Shaping a nanobody against a winged helix protein

The starting design is a nanobody (VHH) with this sequence: QVQLVESGGGLVQAGGSLRLSCAASGFEVGPYMNAWYRQAPGKEREWVAAIFGSDSPIKYADSVKGRFTISRDNAKNTVYLQMNSLKPEDTAVYYCYVGGRGKYWGQGTQVTVSA

Its target is a winged helix DNA-binding domain-containing protein from Alphaproteobacteria: MVSDMTEEQPDRIIHQPVRTRIMAALFPLDPGAMLEFRDLKILTGASDGNLGGHITALEKARYIEVIKDFKAKRPRTRLMLSAEGRKAFDAYRTFLRALLDDGG

Structure prediction before any mutation:
Amino acid sequence: MVSDMTEEQPDRIIHQPVRTRIMAALFPLDPGAMLEFRDLKILTGASDGNLGGHITALEKARYIEVIKDFKAKRPRTRLMLSAEGRKAFDAYRTFLRALLDDGG
Amino acid sequence: QVQLVESGGGLVQAGGSLRLSCAASGFEVGPYMNAWYRQAPGKEREWVAAIFGSDSPIKYADSVKGRFTISRDNAKNTVYLQMNSLKPEDTAVYYCYVGGRGKYWGQGTQVTVSA
Repeated sequence: MVSDMTEEQPDRIIHQPVRTRIMAALFPLDPGAMLEFRDLKILTGASDGNLGGHITALEKARYIEVIKDFKAKRPRTRLMLSAEGRKAFDAYRTFLRALLDDGG
Repeated sequence: QVQLVESGGGLVQAGGSLRLSCAASGFEVGPYMNAWYRQAPGKEREWVAAIFGSDSPIKYADSVKGRFTISRDNAKNTVYLQMNSLKPEDTAVYYCYVGGRGKYWGQGTQVTVSA
């Protein structure tokens, strides 16, 4: 049974083009699997500052975990999807599927 | 154990084509980021093309857009790079890369484009 979607709202943290792309890229990975900042620049085409801001927003929402360290004296940032983020993105996907089926 | 084996490199004249393959074992490629990088003598390794989980999105470096096509065959667990309209500056060792399941690199395949 398709629910009445007129009262539902998409997740405001996820519902942004760059953040949706990040979540979508992390979602199919095994738990604990990580993408690097460099991988996400390729994914999004975003500038370093823009991408960093989106990562911060996702981290603040607890949807991703961010690990910052150094490789060969260069900063390295890696991201993994948290348990909360997985649940939130699954709910977001469900919302979009319902919306697309209604708006057909 | 994860292994990535590149093949399909060789010597080709400018304007020609080659198709590189990266056969993966020990995991299924579909969920992960797969990419091709290349390294010319005396230069740093650079990104060329990438394909993300569920085959979307597909991304290319500006220097290869319109000439190179990355694809993935999940049934064969293989990633491809079709290289058309090759130029001498495409000469490099080409490496297969997997992101998201640790960082795994193939051993590379040489592509040499003569004038």

All structures and binding outcomes here are computed, not measured. Numbering is sequential along each chain and follows no antibody scheme.

The binder's framework Trp47 and CDR2 residues Phe52, Pro57 and Lys59 gather around a helical patch formed by target Ile42 and Leu43. In CDR1, Pro31 and Tyr32 meet the target loop from Pro28 to Asp30, while Met33 rests against target Asp39 and Ile42. In CDR3, Tyr97 hydrogen-bonds to target Asp39, and Lys103 forms a salt bridge with target Glu36. Each candidate is built on and compared with the reference, meaning the best design so far.

Q: Are F52Y, S56N and G100S together predicted to strengthen or weaken binding?

A: They are predicted to weaken it greatly. In the reference, binder Phe52 lies against target Ile42 and Leu43, while binder Ser56 and Gly100 make little or no contact. An added hydroxyl may suit that greasy patch poorly, but the candidate has no reliable pose and no change can be singled out.

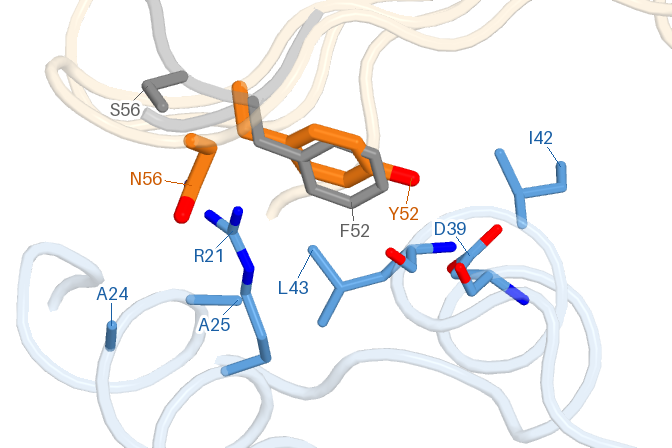
F52Y and S56N are overlaid on the earlier pose near target Asp39, Ile42 and Leu43, with old side chains gray, new ones orange and target residues blue. Dashes in these pictures mark polar contacts in a single prediction; some don't hold up in repeat predictions, and the text doesn't count them.

Q: What happens to binding with K59I, Y97N and R101K?

A: It is predicted to fall sharply. The binder sits differently, with position 59 leaving target Ile42 for Gly32 and Met80. Binder Asn97 loses the tyrosine's hydrogen bond to target Asp39, and binder Lys101 only grazes target Glu59. Asparagine may be too short to replace tyrosine, though its effect is not isolated.

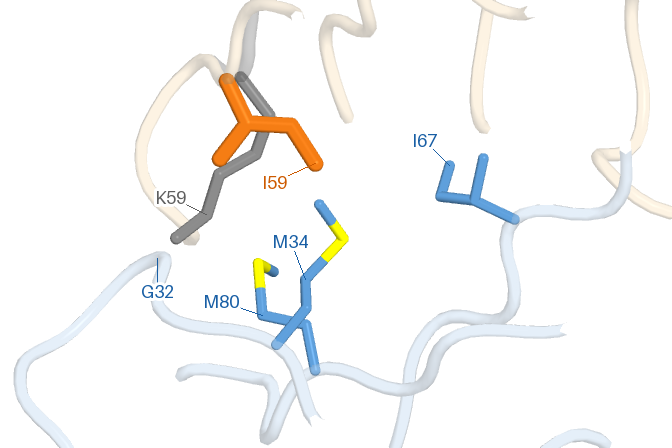
K59I is shown near target Gly32 and Met80, with the old binder overlaid on the new pose.

Q: True or false: with M33G, the candidate is expected to bind less well than the reference.

A: True, predicted binding is far weaker. Binder Met33 rests against target Asp39 and Ile42, and with glycine no dependable pose emerges. Removing the side chain probably leaves a hollow in the interface.

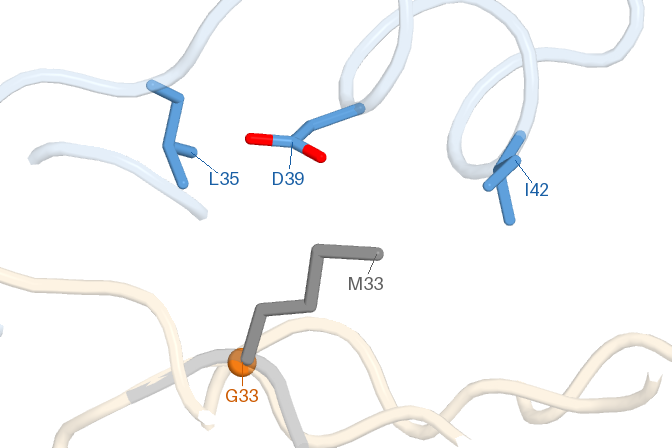
M33G is overlaid on the earlier pose beside target Leu35, Asp39 and Ile42.

Q: Does the K103S candidate retain less predicted affinity than the reference?

A: No, it is predicted to hold more, and it becomes the reference. Binder Lys103 pairs with target Glu36 but also sits near the positive target residues Lys71 and Arg76. Serine hydrogen-bonds to the same glutamate without carrying a charge. Relief from repulsion plausibly outweighs the lost salt bridge.

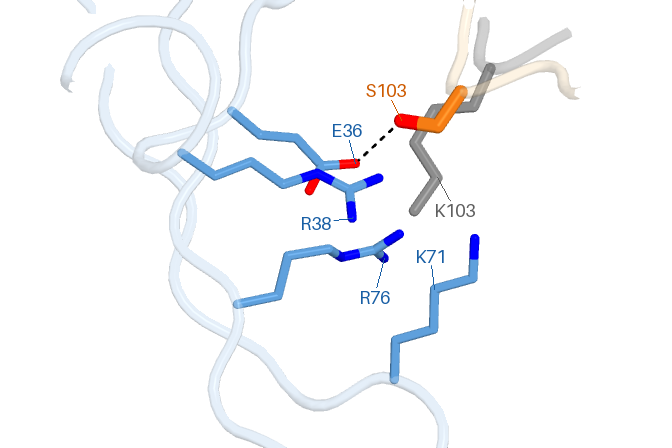
K103S is shown with target Glu36, Arg38, Lys71 and Arg76.

Q: Are Y32F, G53Y and S103R predicted to strengthen or weaken binding?

A: They are predicted to weaken it by a wide margin, and the candidate cannot be placed reliably. Binder Phe32 lacks the hydroxyl for bonding to target Asp30, and binder Tyr53 adds bulk near target Pro28. Binder Arg103 restores a positive charge where serine bonds to target Glu36. Any of these could contribute.

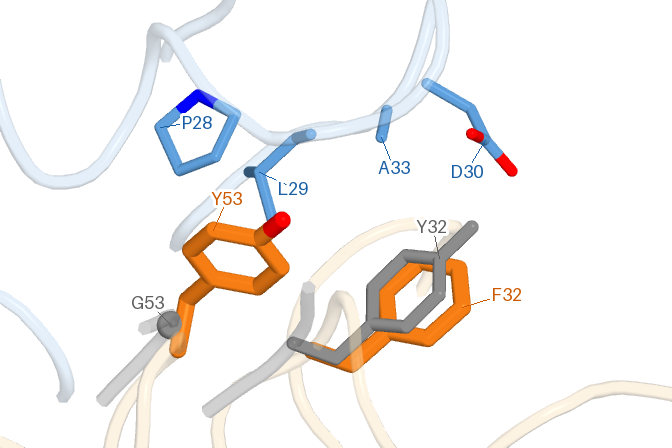
Y32F and G53Y are shown with target Pro28, Leu29, Asp30 and Ala33.

Q: What happens to binding with P31K, P57E and G100V?

A: Modelled binding drops steeply. In the reference, binder Pro31 touches target Pro28, binder Pro57 touches target Arg21 and Leu43, and binder Gly100 shares a backbone hydrogen bond with target Met34. Replacing the prolines may loosen their loops, but without a trustworthy new pose the cause stays open.

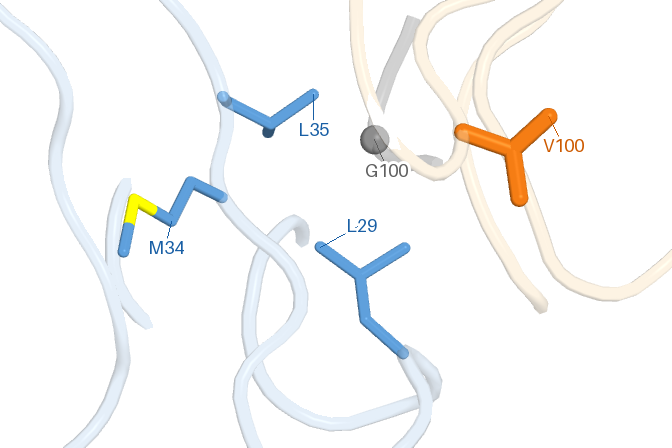
G100V is overlaid on the earlier pose near target Leu29, Met34 and Leu35.

Q: True or false: with P31S, G99R and G100D, predicted binding falls short of the reference.

A: True, it is predicted to fall far short. The binder moves, with its Ser31 backbone bonding to target Arg62 and its Arg99 pairing with target Glu59, close to the like charge of target Lys68. Binder Asp100 finds no steady partner, so the backbone bond to target Met34 is gone. The new contacts apparently cannot replace the old fit.

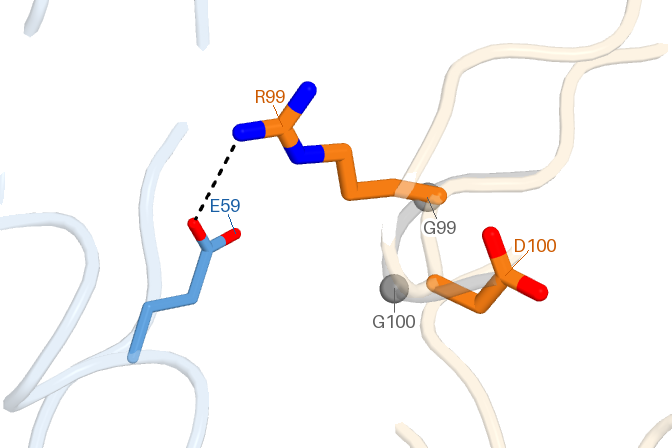
G99R and G100D are shown with target Glu59, with the old binder overlaid on the new pose.

Q: Does the candidate with Y97F, G99R and G100S retain less predicted affinity than the reference?

A: Yes, its computed affinity is much lower. Binder Arg99 gains salt bridges to target Glu36 and Asp39, though it approaches the positive target Arg38. Meanwhile, binder Phe97 loses the hydrogen bond to target Asp39, binder Ser100 the one to target Met34, and binder Ser103 the one to target Glu36. New salt bridges seem a poor trade for this network.

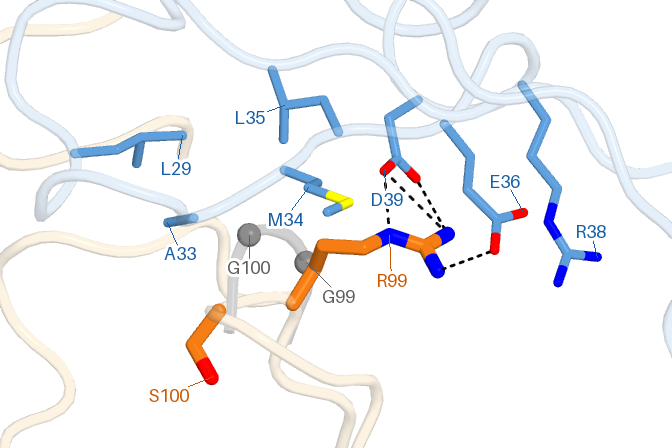
G99R and G100S are shown with target Met34, Glu36, Arg38 and Asp39.

Q: Are M33W, F52I and Y97W predicted to strengthen or weaken binding?

A: They are predicted to weaken it severely. The original binder residues cover target Asp39, Ile42 and Leu43, and their replacements yield no convincing pose. The tryptophans may crowd this helix, while isoleucine lacks phenylalanine's flat face. Hydrophobic character alone does not appear to be enough.

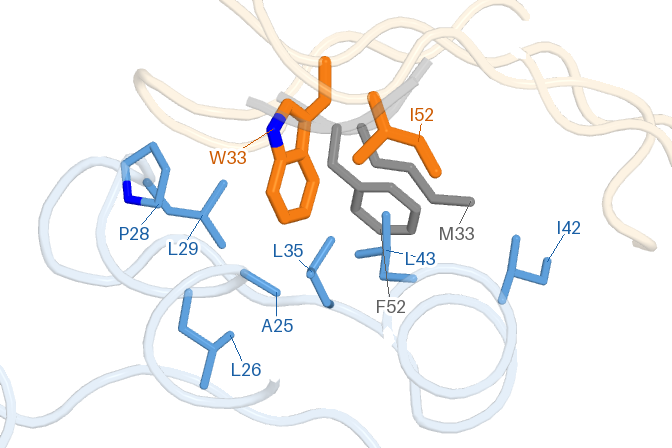
M33W and F52I are shown with target Leu29, Leu35, Ile42 and Leu43.

Q: What happens to binding in the M33Y candidate?

A: It is expected to go down a long way. Binder Met33 fits against target Asp39 and Ile42, whereas tyrosine leaves the pose uncertain. Since glycine also fares badly, the site seems to need a side chain that fills the space yet bends more readily than a ring.

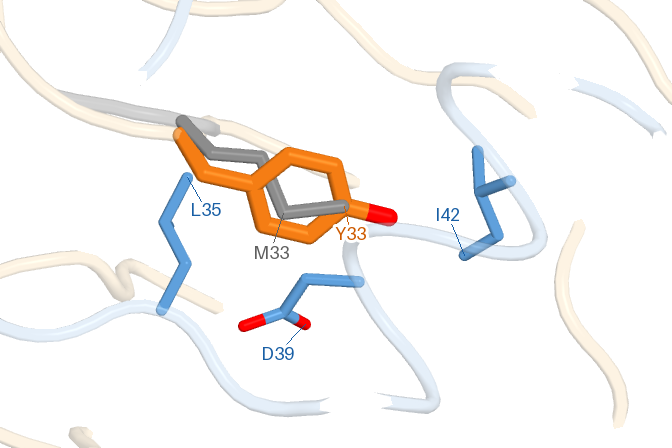
M33Y is overlaid on the earlier pose beside target Leu35, Asp39 and Ile42.

Q: True or false: with G99S, the candidate is expected to bind less well than the reference.

A: False; it is predicted to bind better, and G99S joins K103S in the reference. Binder Gly99 only brushes target Leu35 and Asp39, while serine hydrogen-bonds to that aspartate. A small donor beside a carboxylate likely explains the gain, even though binder Pro31 eases away from target Pro28 and binder Met33 from target Ile42.

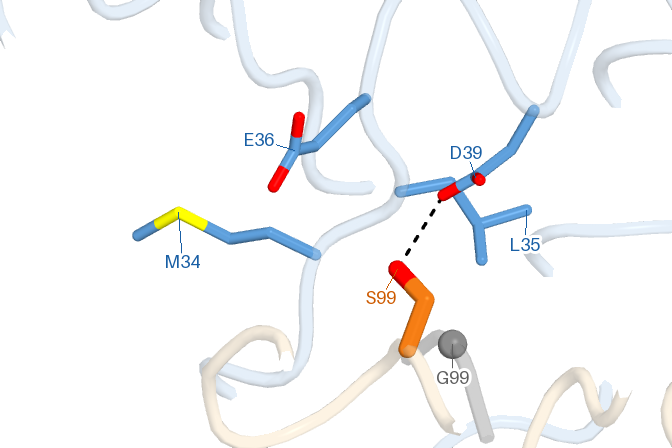
G99S is shown with target Met34, Leu35, Glu36 and Asp39.

Q: Does the P31R candidate retain less predicted affinity than the reference?

A: No, predicted affinity is about the same, so the reference stands. Binder Pro31 now only skims target Pro28 and Leu29, and arginine adds a salt bridge to target Asp30. The cost of ordering a long side chain and shedding its water may cancel the attraction.

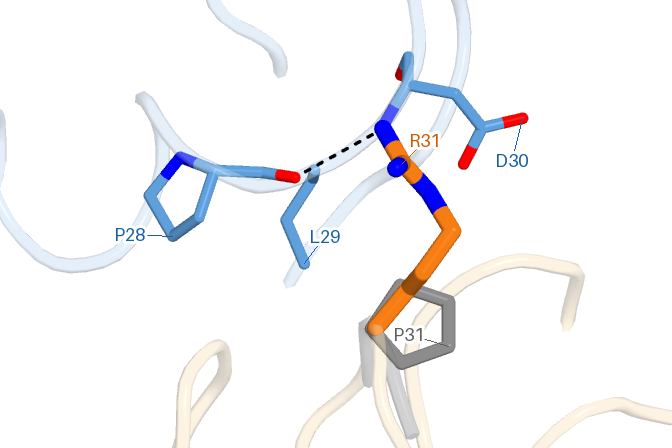
P31R is shown with target Pro28, Leu29 and Asp30.

Q: Are P31R, G100I and G102D together predicted to strengthen or weaken binding?

A: They are predicted to strengthen it, and all three pass into the reference. Binder Arg31 makes a salt bridge and a backbone hydrogen bond with target Asp30, which loses its bridge to binder Arg101. Binder Ile100 keeps the backbone bond to target Met34, and binder Ser99 now bonds to that backbone too. Where glycine had no steady partner, binder Asp102 pairs with target Lys71 and Arg76, despite the negative target Glu36 nearby. Matching this positive patch is a plausible benefit, but only P31R has been tried alone, so the credit belongs to the set.

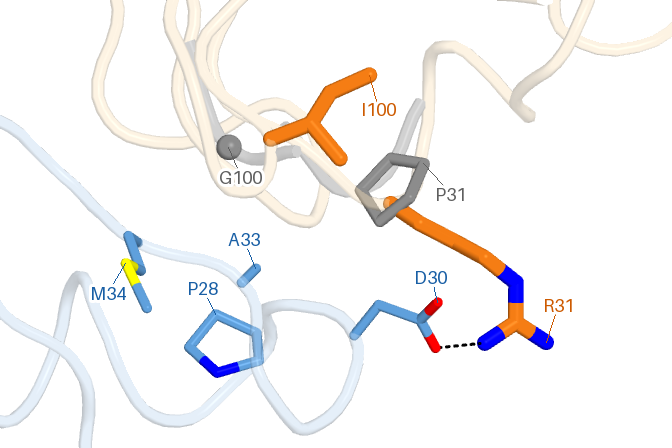
P31R and G100I are shown with target Pro28, Asp30, Ala33 and Met34.

Q: What happens to binding in the Y32L candidate?

A: It is predicted to stay about level, and the change is not kept. Binder Tyr32 hydrogen-bonds to target Asp30 and lies against target Ala33, while leucine makes only glancing contact. Binder Arg31 gains a hydrogen bond to the backbone of target Pro28, which may compensate.

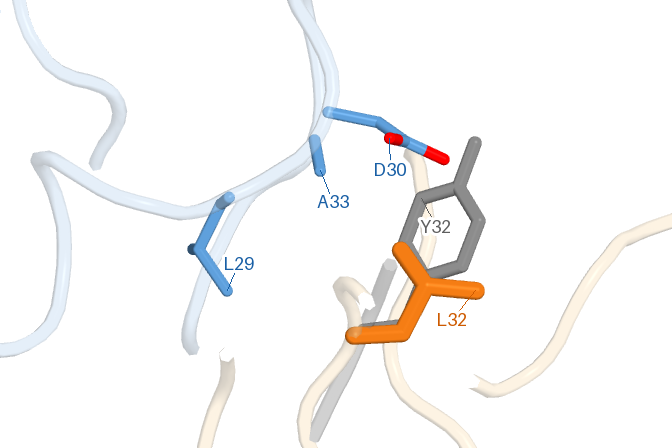
Y32L is shown with target Leu29, Asp30 and Ala33.

Q: True or false: with G53Y, R101E and S103Q, predicted binding falls short of the reference.

A: True, modelled binding is much weaker. Binder Tyr53 gains contacts with target Ala25, Pro28 and Leu29, but binder Arg31 loses its backbone bond to target Asp30. Binder Glu101 keeps its backbone bond to target Arg78 and loses the bond to target Gly32. Binder Gln103 still bonds to target Glu36, but no longer to target Arg38 or Lys71. These polar losses may outweigh the added packing.

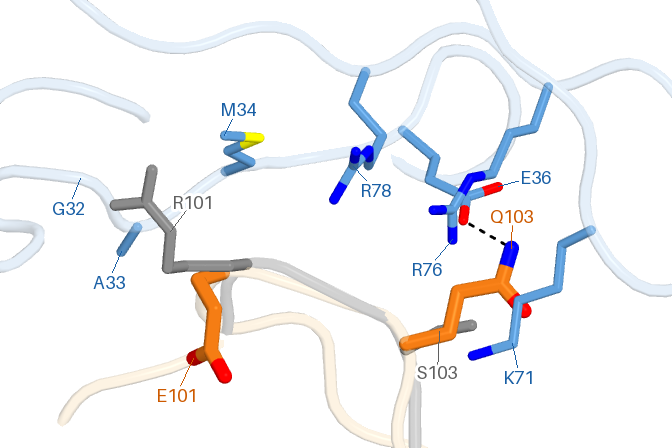
S103Q and R101E are shown with target Gly32, Glu36, Lys71 and Arg78.

Q: Does the A50R candidate retain less predicted affinity than the reference?

A: Yes, it is predicted to retain far less. Binder Ala50 sits just within reach of target Ile42, and arginine gives no credible pose. There is probably too little room for a long, charged side chain beside this hydrophobic patch.

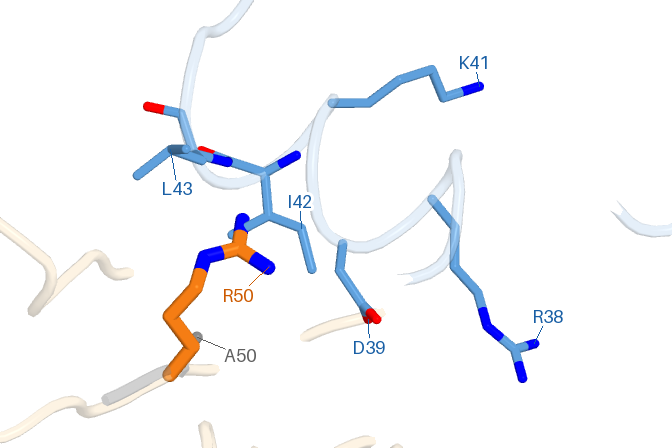
A50R is overlaid on the earlier pose near target Arg38, Asp39, Lys41 and Ile42.

The best design overall carries P31R, G99S, G100I, G102D and K103S. It is predicted to bind far better than the start, with a confidently modelled interface.

Its sequence is: QVQLVESGGGLVQAGGSLRLSCAASGFEVGRYMNAWYRQAPGKEREWVAAIFGSDSPIKYADSVKGRFTISRDNAKNTVYLQMNSLKPEDTAVYYCYVSIRDSYWGQGTQVTVSA

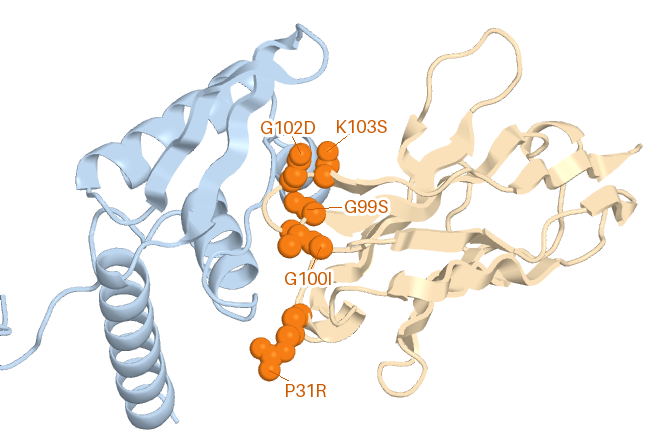
The final complex shows the target in pale blue and the binder in pale orange, with side chains that differ from the start as orange spheres.

The predictions favor a binder that covers target Ile42 and Leu43 with its Trp47, Phe52, Pro57 and Lys59, and fits a flexible Met33 against target Leu35 and Asp39. They also favor hydroxyl side chains at binder positions 97 and 99 to bond with target Asp39, and a small, neutral Ser103 among target Glu36, Arg38 and Lys71.

Binder Arg31 facing target Asp30, binder Ile100 along the backbone of target Met34, and binder Asp102 facing target Lys71 and Arg76 are supported as a group. Binder Arg101 links to target Gly32 and Arg78, while binder position 32 accepts either tyrosine or leucine.

On the binder, the predictions argue most clearly against glycine or tyrosine at 33, arginine at 50 and lysine at 103. Arginine at 99 and replacements for Phe52 or Tyr97 also look risky, though they are tried only alongside other changes.